# Binder variants against a putative phage tail assembly chaperone

The target was a putative phage tail assembly chaperone from Alteromonadales.

Target sequence: MKKQLTLTVQDTDYTFLVTTAAYNRLVNASPNNPSGAVIQFLESTVIADHKAALQTLMDEQPAAPQSMGEVLVKHFAPRVEVTLKK

Starting minibinder sequence: SFEEQLKELQEKHAELVEKVKEANPKTQRRMARFVELQGKRLDRIAKSKESLAKRYQMLSSALFIFYLTQRKFESLLIEQAEEEAAEEENN

Backbone model:
């Protein structure tokens, strides 16, 4: 599955092509290296045109990687609500 | 407060540990590293002598990891249920 997601940070847009494979890599790597896993997730999914700007943002704003990763994850893989049927 | 939020996350982690123990052995093995490392992370935060601001940063990271860990467990429970249903149909 692929989803194109666009985040706005400080009035600049960053577009990501998020895949199930990239999401699974983030989840599986997160216990050992949470900050590195998030940075790799963002860098590997951002569209080429936005990659340089993303790298600058992450260098200048240490909290941005986790904040962006959280939003992408919650939109890519929202919790599935189930309805019980009698 | 930091102490209340840390206690709440510690309690949620303990609940997840108990739920993992109720899963089948394959799911338990696949969750073991996630649970172990989160437990160590929470213990490190609880014993930390860093500034309050730094301790809040560590807690924020642990909260995000907990969210990912819950999603991993939910995914594995779906796989477990699908495998068990398939086994029942083959009997």
């Amino acid at each position: 599955m692929k989803k194109q997601l666009t985040l706005t940070v400080q009035d600049t847009d960053y577009t990501f092509l998020v895949t199930t494979a990239a999401y699974n890599r983030l989840v599986n790597a997160s216990p050992n290296n949470p900050s590195g896993a998030v940075i790799q997730f963002l860098e590997s999914t951002v569209i080429a045109d936005h990659k340089a700007a993303l790298q600058t943002l992450m260098d200048e704003q240490p909290a941005a990687p986790q904040s962006m990763g959280e939003v992408l994850v919650k939109h890519f893989a929202p919790r599935v609500e189930v309805t019980l049927k009698k | 407060s930091f102490e209340e939020q840390l206690k709440e996350l510690q309690e949620k982690h303990a609940e997840l540990v108990e739920k993992v123990k109720e899963a089948n052995p394959k799911t338990q093995r696949r969750m073991a590293r996630f649970v172990e490392l989160q437990g160590k992370r929470l213990d490190r935060i609880a014993k930390s002598k860093e500034s309050l601001a730094k301790r809040y940063q560590m807690l924020s990271s642990a909260l995000f990891i907990f969210y990912l860990t819950q999603r991993k467990f939910e995914s594995l429970l779906i796989e477990q249920a699908e495998e068990e249903a398939a086994e029942e149909e083959n009997n």

None of these binders was made or tested; all structures and binding effects are computed predictions.

## Step 1: Leu68→Tyr

Following Leu68→Tyr, the predicted complex was far less stable than with the starting design, which remained the reference (the best design so far). Leu68, on binder helix 3, had rested against target Val73. The variant could not be placed reliably, perhaps because tyrosine was too bulky there.

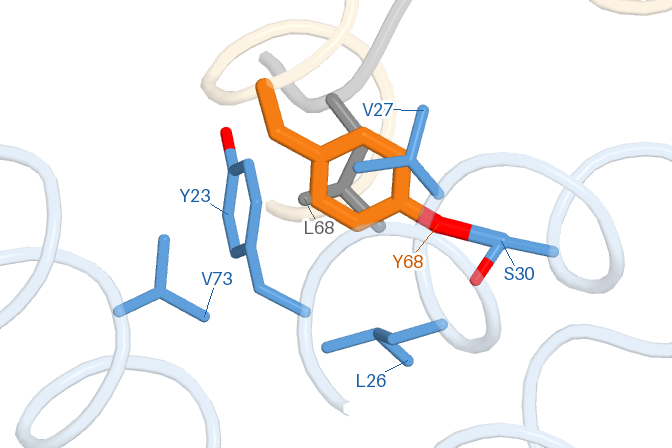
Leu68→Tyr, with the old side chain gray, the new one orange, and target residues, including Leu26 and Val73, blue. Only one of the repeated predictions is pictured each time, with dashes for its possible hydrogen bonds; the text follows the consensus of the predictions, so the two can differ.

## Step 2: Phe34→Ile, Leu37→Tyr

Predicted binding after Phe34→Ile and Leu37→Tyr was greatly reduced. On binder helix 2, Phe34 had covered target Val27 and Pro31, and Leu37 target Pro31 and Asn32. No trustworthy arrangement emerged to show which mutation mattered, and both were dropped.

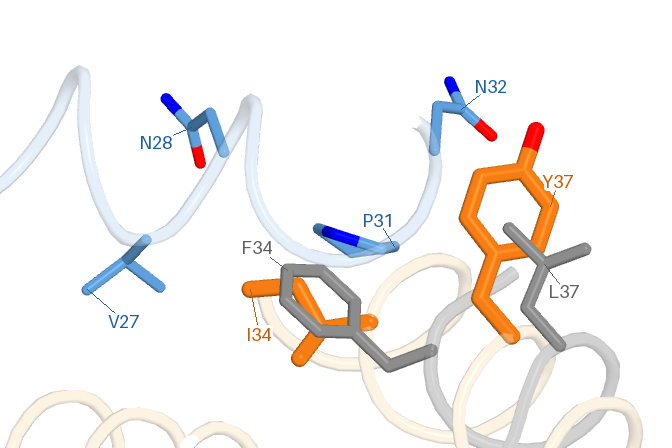
Phe34→Ile and Leu37→Tyr beside target Val27, Pro31 and Asn32.

## Step 3: Leu37→Phe, Tyr67→Ile

Judged against the reference, the modelled hold with Leu37→Phe and Tyr67→Ile was about the same, so neither was kept. Phe37 preserved leucine's contacts with target Pro31 and Asn32. On helix 3, Tyr67 had lain against target Val73 and Lys74, whereas isoleucine only grazed Lys74.

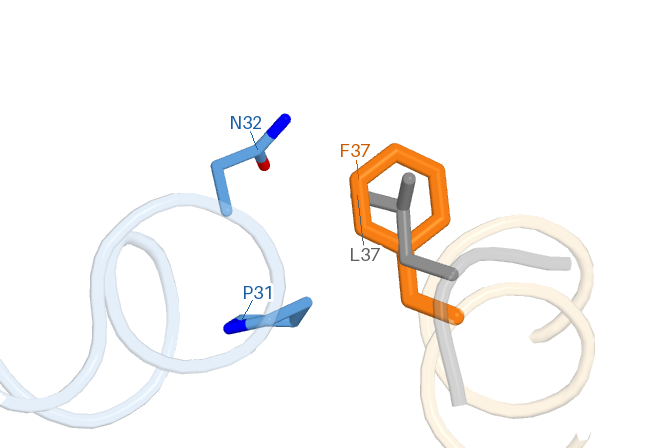
Leu37→Phe beside target Pro31 and Asn32.

## Step 4: Arg33→Gln, Glu74→Asp

Following Arg33→Gln and Glu74→Asp, the computed complex was more stable, and this variant became the reference. Gln33 kept a hydrogen bond to target Asn32 but lost one to Asn28. On helix 3, Asp74 retained the salt bridge to target Arg79, added packing against Glu81 and Val82, and hydrogen-bonded to Val82's backbone. Binder Lys19 also paired with target Glu81. The shorter acid may have drawn this target loop closer, although it was not tried alone.

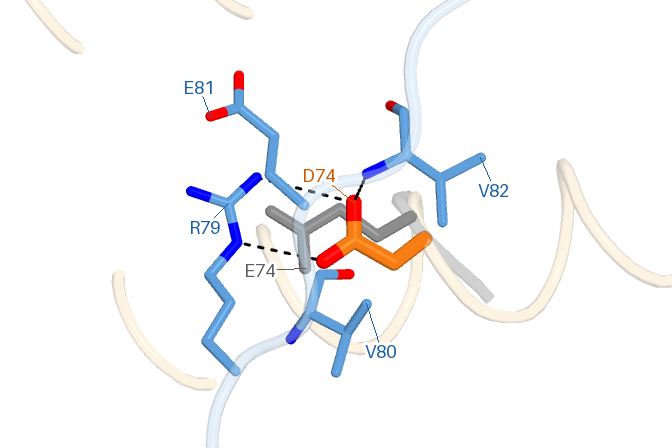
Glu74→Asp beside target Arg79, Glu81 and Val82.

## Step 5: Phe34→Ala

Predicted binding after Phe34→Ala fell sharply, so phenylalanine stayed. Its ring had spanned target Val27 and Pro31, while alanine scarcely reached Pro31. A methyl group was probably too small to cover this nonpolar patch.

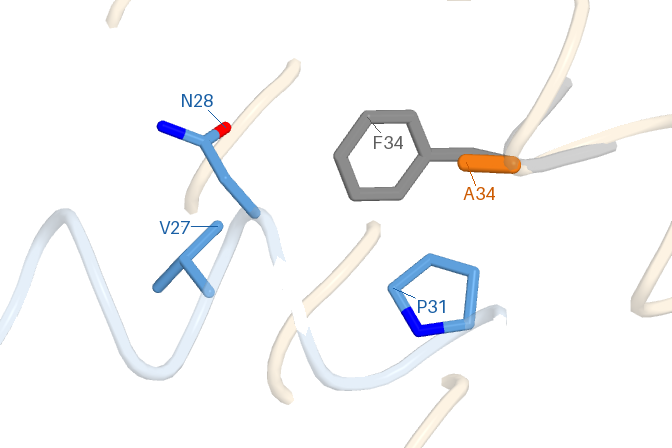
Phe34→Ala beside target Val27, Asn28 and Pro31.

## Step 6: Gln33→Arg, Arg41→Ile, Ile65→Val, Asp74→Glu

With Gln33→Arg, Arg41→Ile, Ile65→Val and Asp74→Glu, the modelled hold was far looser, and the reference stood. Arg33 found no lasting partner, and Ile41 could not replace arginine's hydrogen bond to the backbone of target Pro31. Glu74 kept the bridge to target Arg79 but lost the bond to Val82's backbone. These losses apparently outweighed Val65's broader packing on target Ser30, Pro31 and Pro34.

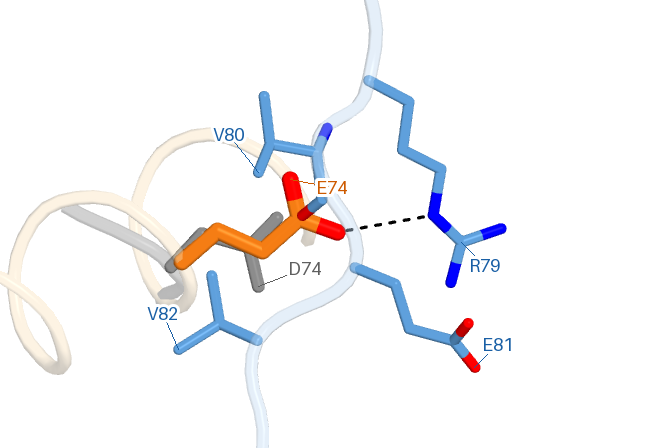
Asp74→Glu beside target Arg79, Glu81 and Val82.

## Step 7: Leu77→Trp

Following Leu77→Trp, the predicted complex was less stable, so leucine stayed. From helix 3 it had nestled against target Val82 and Leu84, whereas tryptophan made no consistent contact. Binder Asp74's bond to the target backbone and Lys19's salt bridge also vanished, suggesting that the large ring unsettled its surroundings.

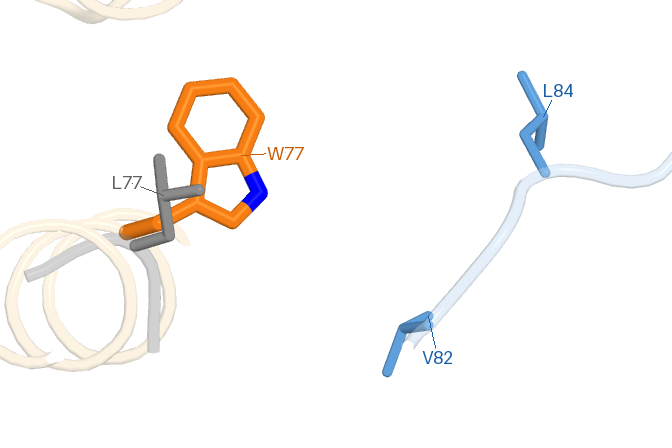
Leu77→Trp beside target Val82 and Leu84.

## Step 8: Leu37→Gly, Gln70→Trp, Asp74→Leu, Leu77→Met

Expected binding after Leu37→Gly, Gln70→Trp, Asp74→Leu and Leu77→Met was much weaker, and all were discarded. No dependable structure explained why. Plausibly, glycine left target Pro31 less covered, and Leu74 offered target Arg79 no countercharge.

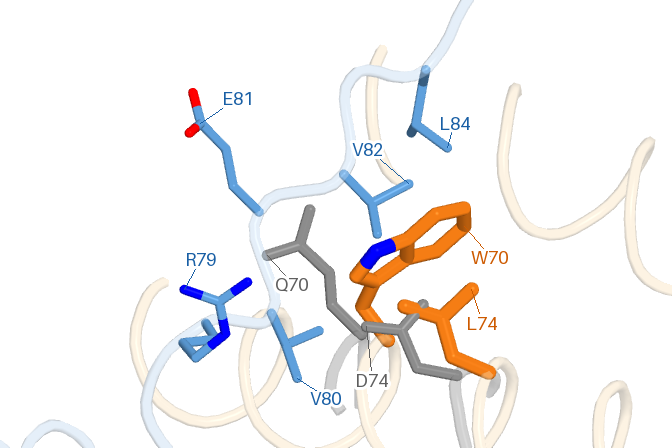
Asp74→Leu and Gln70→Trp beside target Arg79, Val82 and Leu84.

## Step 9: Phe34→Gly, Leu77→Ile

Against the reference, the computed hold with Phe34→Gly and Leu77→Ile was far looser, and neither was kept. Gly34 made a backbone hydrogen bond to target Asn32 but gave up the ring's packing. Ile77 lost steady contact with target Val82 and Leu84, so nonpolar contacts suffered on both binder helices.

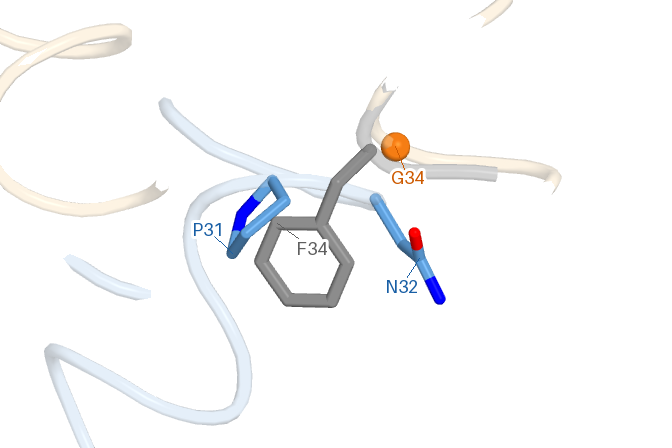
Phe34→Gly beside target Pro31 and Asn32, with the old binder laid onto the new pose.

## Step 10: Ser61→Gln

Following Ser61→Gln, the predicted complex was more stable, giving a new reference. Serine, on helix 3, had only brushed target Pro34 and Gln66. Glutamine lay against target Pro34 and hydrogen-bonded to Ser35, probably because its extra length carried a polar group across the gap.

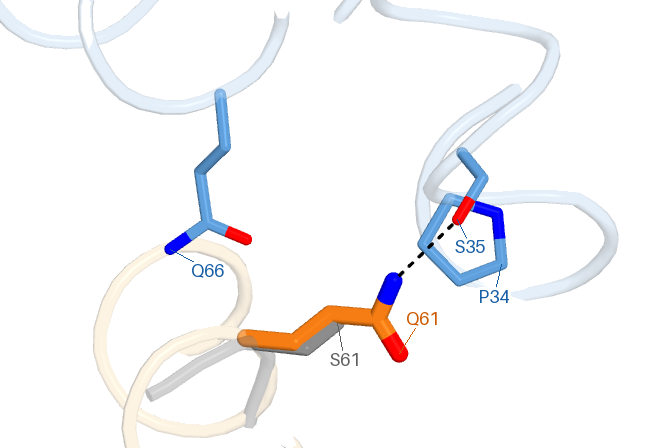
Ser61→Gln beside target Pro34, Ser35 and Gln66.

## Step 11: Ser60→Tyr, Gln61→Leu, Phe64→Ile, Asp74→Ile

Predicted binding after Ser60→Tyr, Gln61→Leu, Phe64→Ile and Asp74→Ile dropped steeply, leaving the reference unchanged. Ser60 had hydrogen-bonded to target Gln66, and Phe64 had lain across target Val38, Gln66, Gly69, Glu70 and Val73. The polar groups of binder Gln61 and Asp74 went too. With the variant's placement uncertain, no single cause stood out.

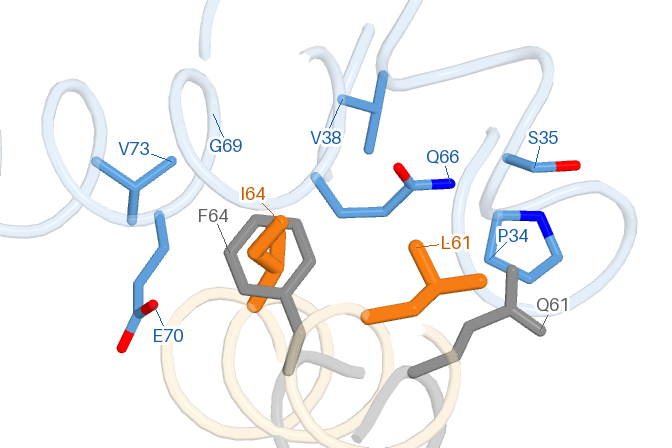
Phe64→Ile and Gln61→Leu beside target Pro34, Ser35, Gly69 and Val73.

## Step 12: Leu37→Ile, Lys72→Ser

With Leu37→Ile and Lys72→Ser, the modelled hold was much looser than the reference's, and both were dropped. Ile37 touched target Pro31 but no longer Asn32. Lys72 had reached from helix 3 to pack against target Val27 and hydrogen-bond to Asn28; serine seemed too short for either job.

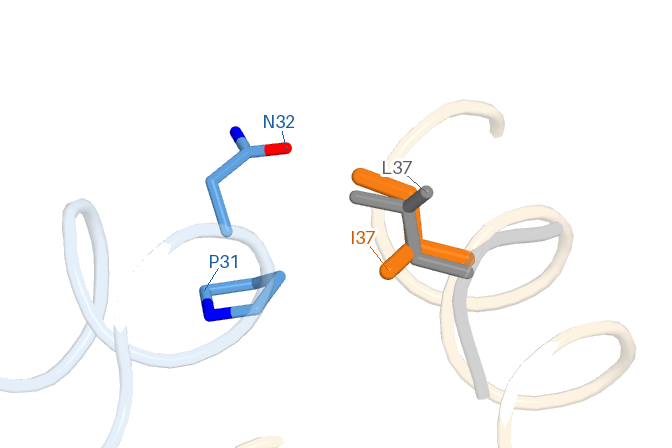
Leu37→Ile beside target Pro31 and Asn32.

## Step 13: Leu68→Met, Gln80→Trp

Following Leu68→Met and Gln80→Trp, the computed complex was less stable, and the reference stood. Met68 added target Ser30 to leucine's contacts, and Trp80 settled on target Leu84. These gains did not explain the decline, though binder Phe64 and Asp74 lost contact with target Gly69 and Glu81, respectively.

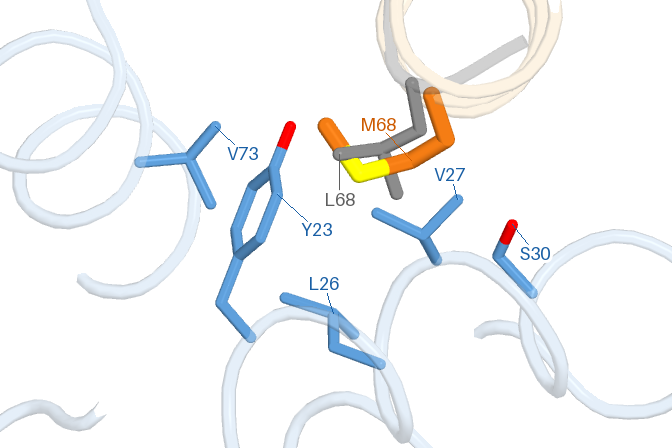
Leu68→Met beside target Leu26, Val27, Ser30 and Val73.

## Step 14: Phe34→Asp

Predicted binding after Phe34→Asp was reduced, so phenylalanine again stayed. Aspartate met target Pro31 but not Val27, and binder Lys72 lost its bond to target Asn28. A small charged group likely suited this patch poorly, though retaining Pro31 may explain why it cost less than alanine.

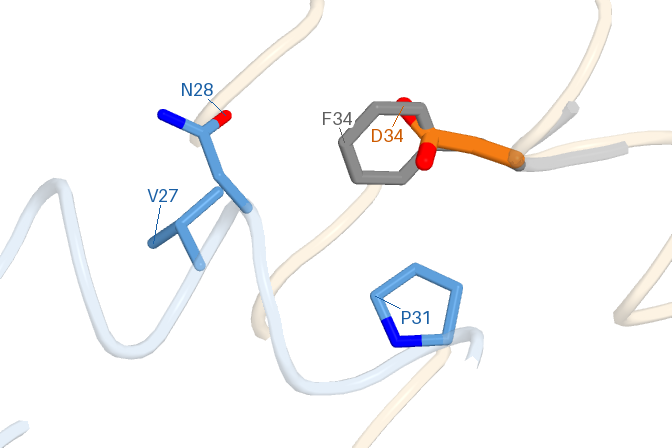
Phe34→Asp beside target Val27, Asn28 and Pro31.

## Step 15: Arg41→Ile, Asp74→Asn

Judged against the reference, the expected hold with Arg41→Ile and Asp74→Asn was far looser, and neither was adopted. Ile41 again forfeited the hydrogen bond to target Pro31. Asn74 bonded to the backbone of target Val80 instead of Val82 and, being neutral, formed no salt bridge with Arg79. Either loss could have dominated.

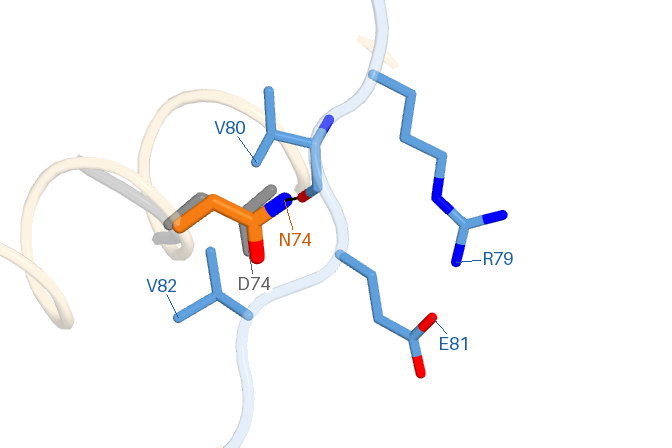
Asp74→Asn beside target Arg79, Val80 and Val82.

## Step 16: Phe64→Tyr, Tyr67→Asp, Arg71→Asp, Asp74→Glu

Following Phe64→Tyr, Tyr67→Asp, Arg71→Asp and Asp74→Glu, the predicted complex was far less stable, and all were discarded. No reliable geometry was available to interpret. A new hydroxyl and extra acids on helix 3 may have fitted poorly near target Glu70 and Val73.

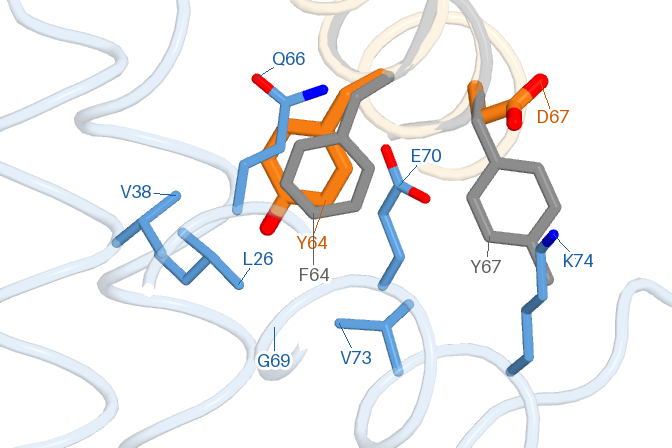
Phe64→Tyr and Tyr67→Asp beside target Glu70, Val73 and Lys74, with the variant laid onto the earlier design's pose.

## Step 17: Ile65→Val, Ala81→Ile

Predicted binding after Ile65→Val and Ala81→Ile improved, and both joined the reference. Val65 preserved the contact with target Pro34. Farther along helix 3, Ile81 reached target Leu84, where alanine had made no lasting contact. That added nonpolar packing was a plausible cause, though never isolated.

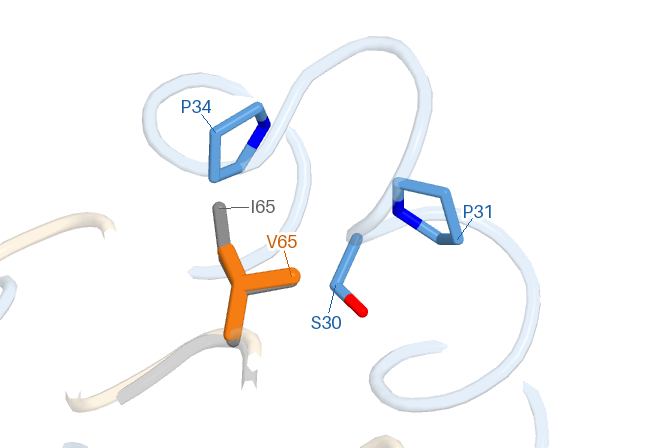
Ile65→Val beside target Ser30, Pro31 and Pro34.

## Step 18: Gln33→Arg, Glu36→Arg, Arg71→Leu, Glu82→Ala

With Gln33→Arg, Glu36→Arg, Arg71→Leu and Glu82→Ala, the modelled hold was firmer than the reference's, and all were kept. Arg33 hydrogen-bonded to target Asn32 and Asn28's backbone. Leu71 gave up a bond to target Ala77 but packed against Tyr23 and Arg79, possibly relieving repulsion between the former Arg71 and target Arg79. Binder Arg36 and Ala82 had no steady partners, and individual contributions stayed unresolved.

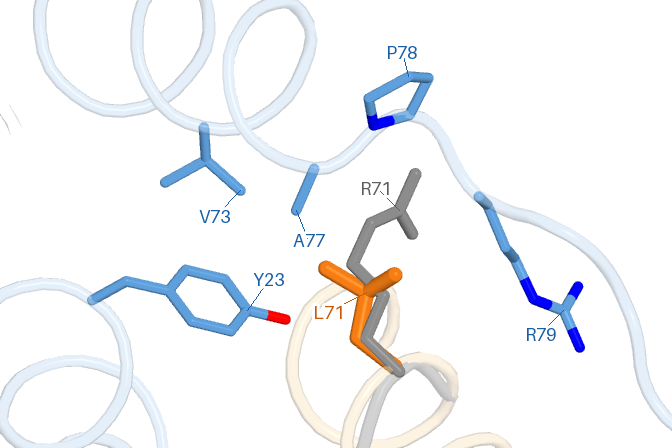
Arg71→Leu beside target Tyr23, Ala77 and Arg79.

## What this target wants from a binder

Step 18 gave the best design, predicted to bind far better than the start.

Final sequence: SFEEQLKELQEKHAELVEKVKEANPKTQRRMARFVRLQGKRLDRIAKSKESLAKRYQMLSQALFVFYLTQLKFDSLLIEQIAEEAAEEENN

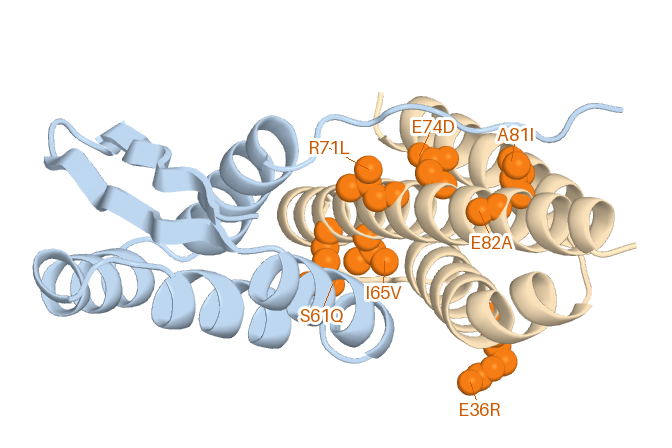
The final complex, with the target pale blue, the binder pale orange and side chains differing from the start as orange spheres.

Against the target's helices, the predictions favored a large nonpolar binder residue, Phe34, over target Val27 and Pro31, and a long polar one, Gln61, reaching target Ser35. Binder Leu37, Phe64, Val65 and Leu68 supplied further packing, and Arg33, Arg41, Ser60 and Lys72 supplied hydrogen bonds, though most were varied only in combination.

Along the target's Arg79 to Leu84 loop, the favored binder carried a short acid at 74 and aliphatic side chains at 71, 77 and 81. The predictions argued against shrinking binder Phe34, placing bulky aromatics at 68 or 77 and, less directly, removing Asp74's charge or Arg41's hydrogen bond.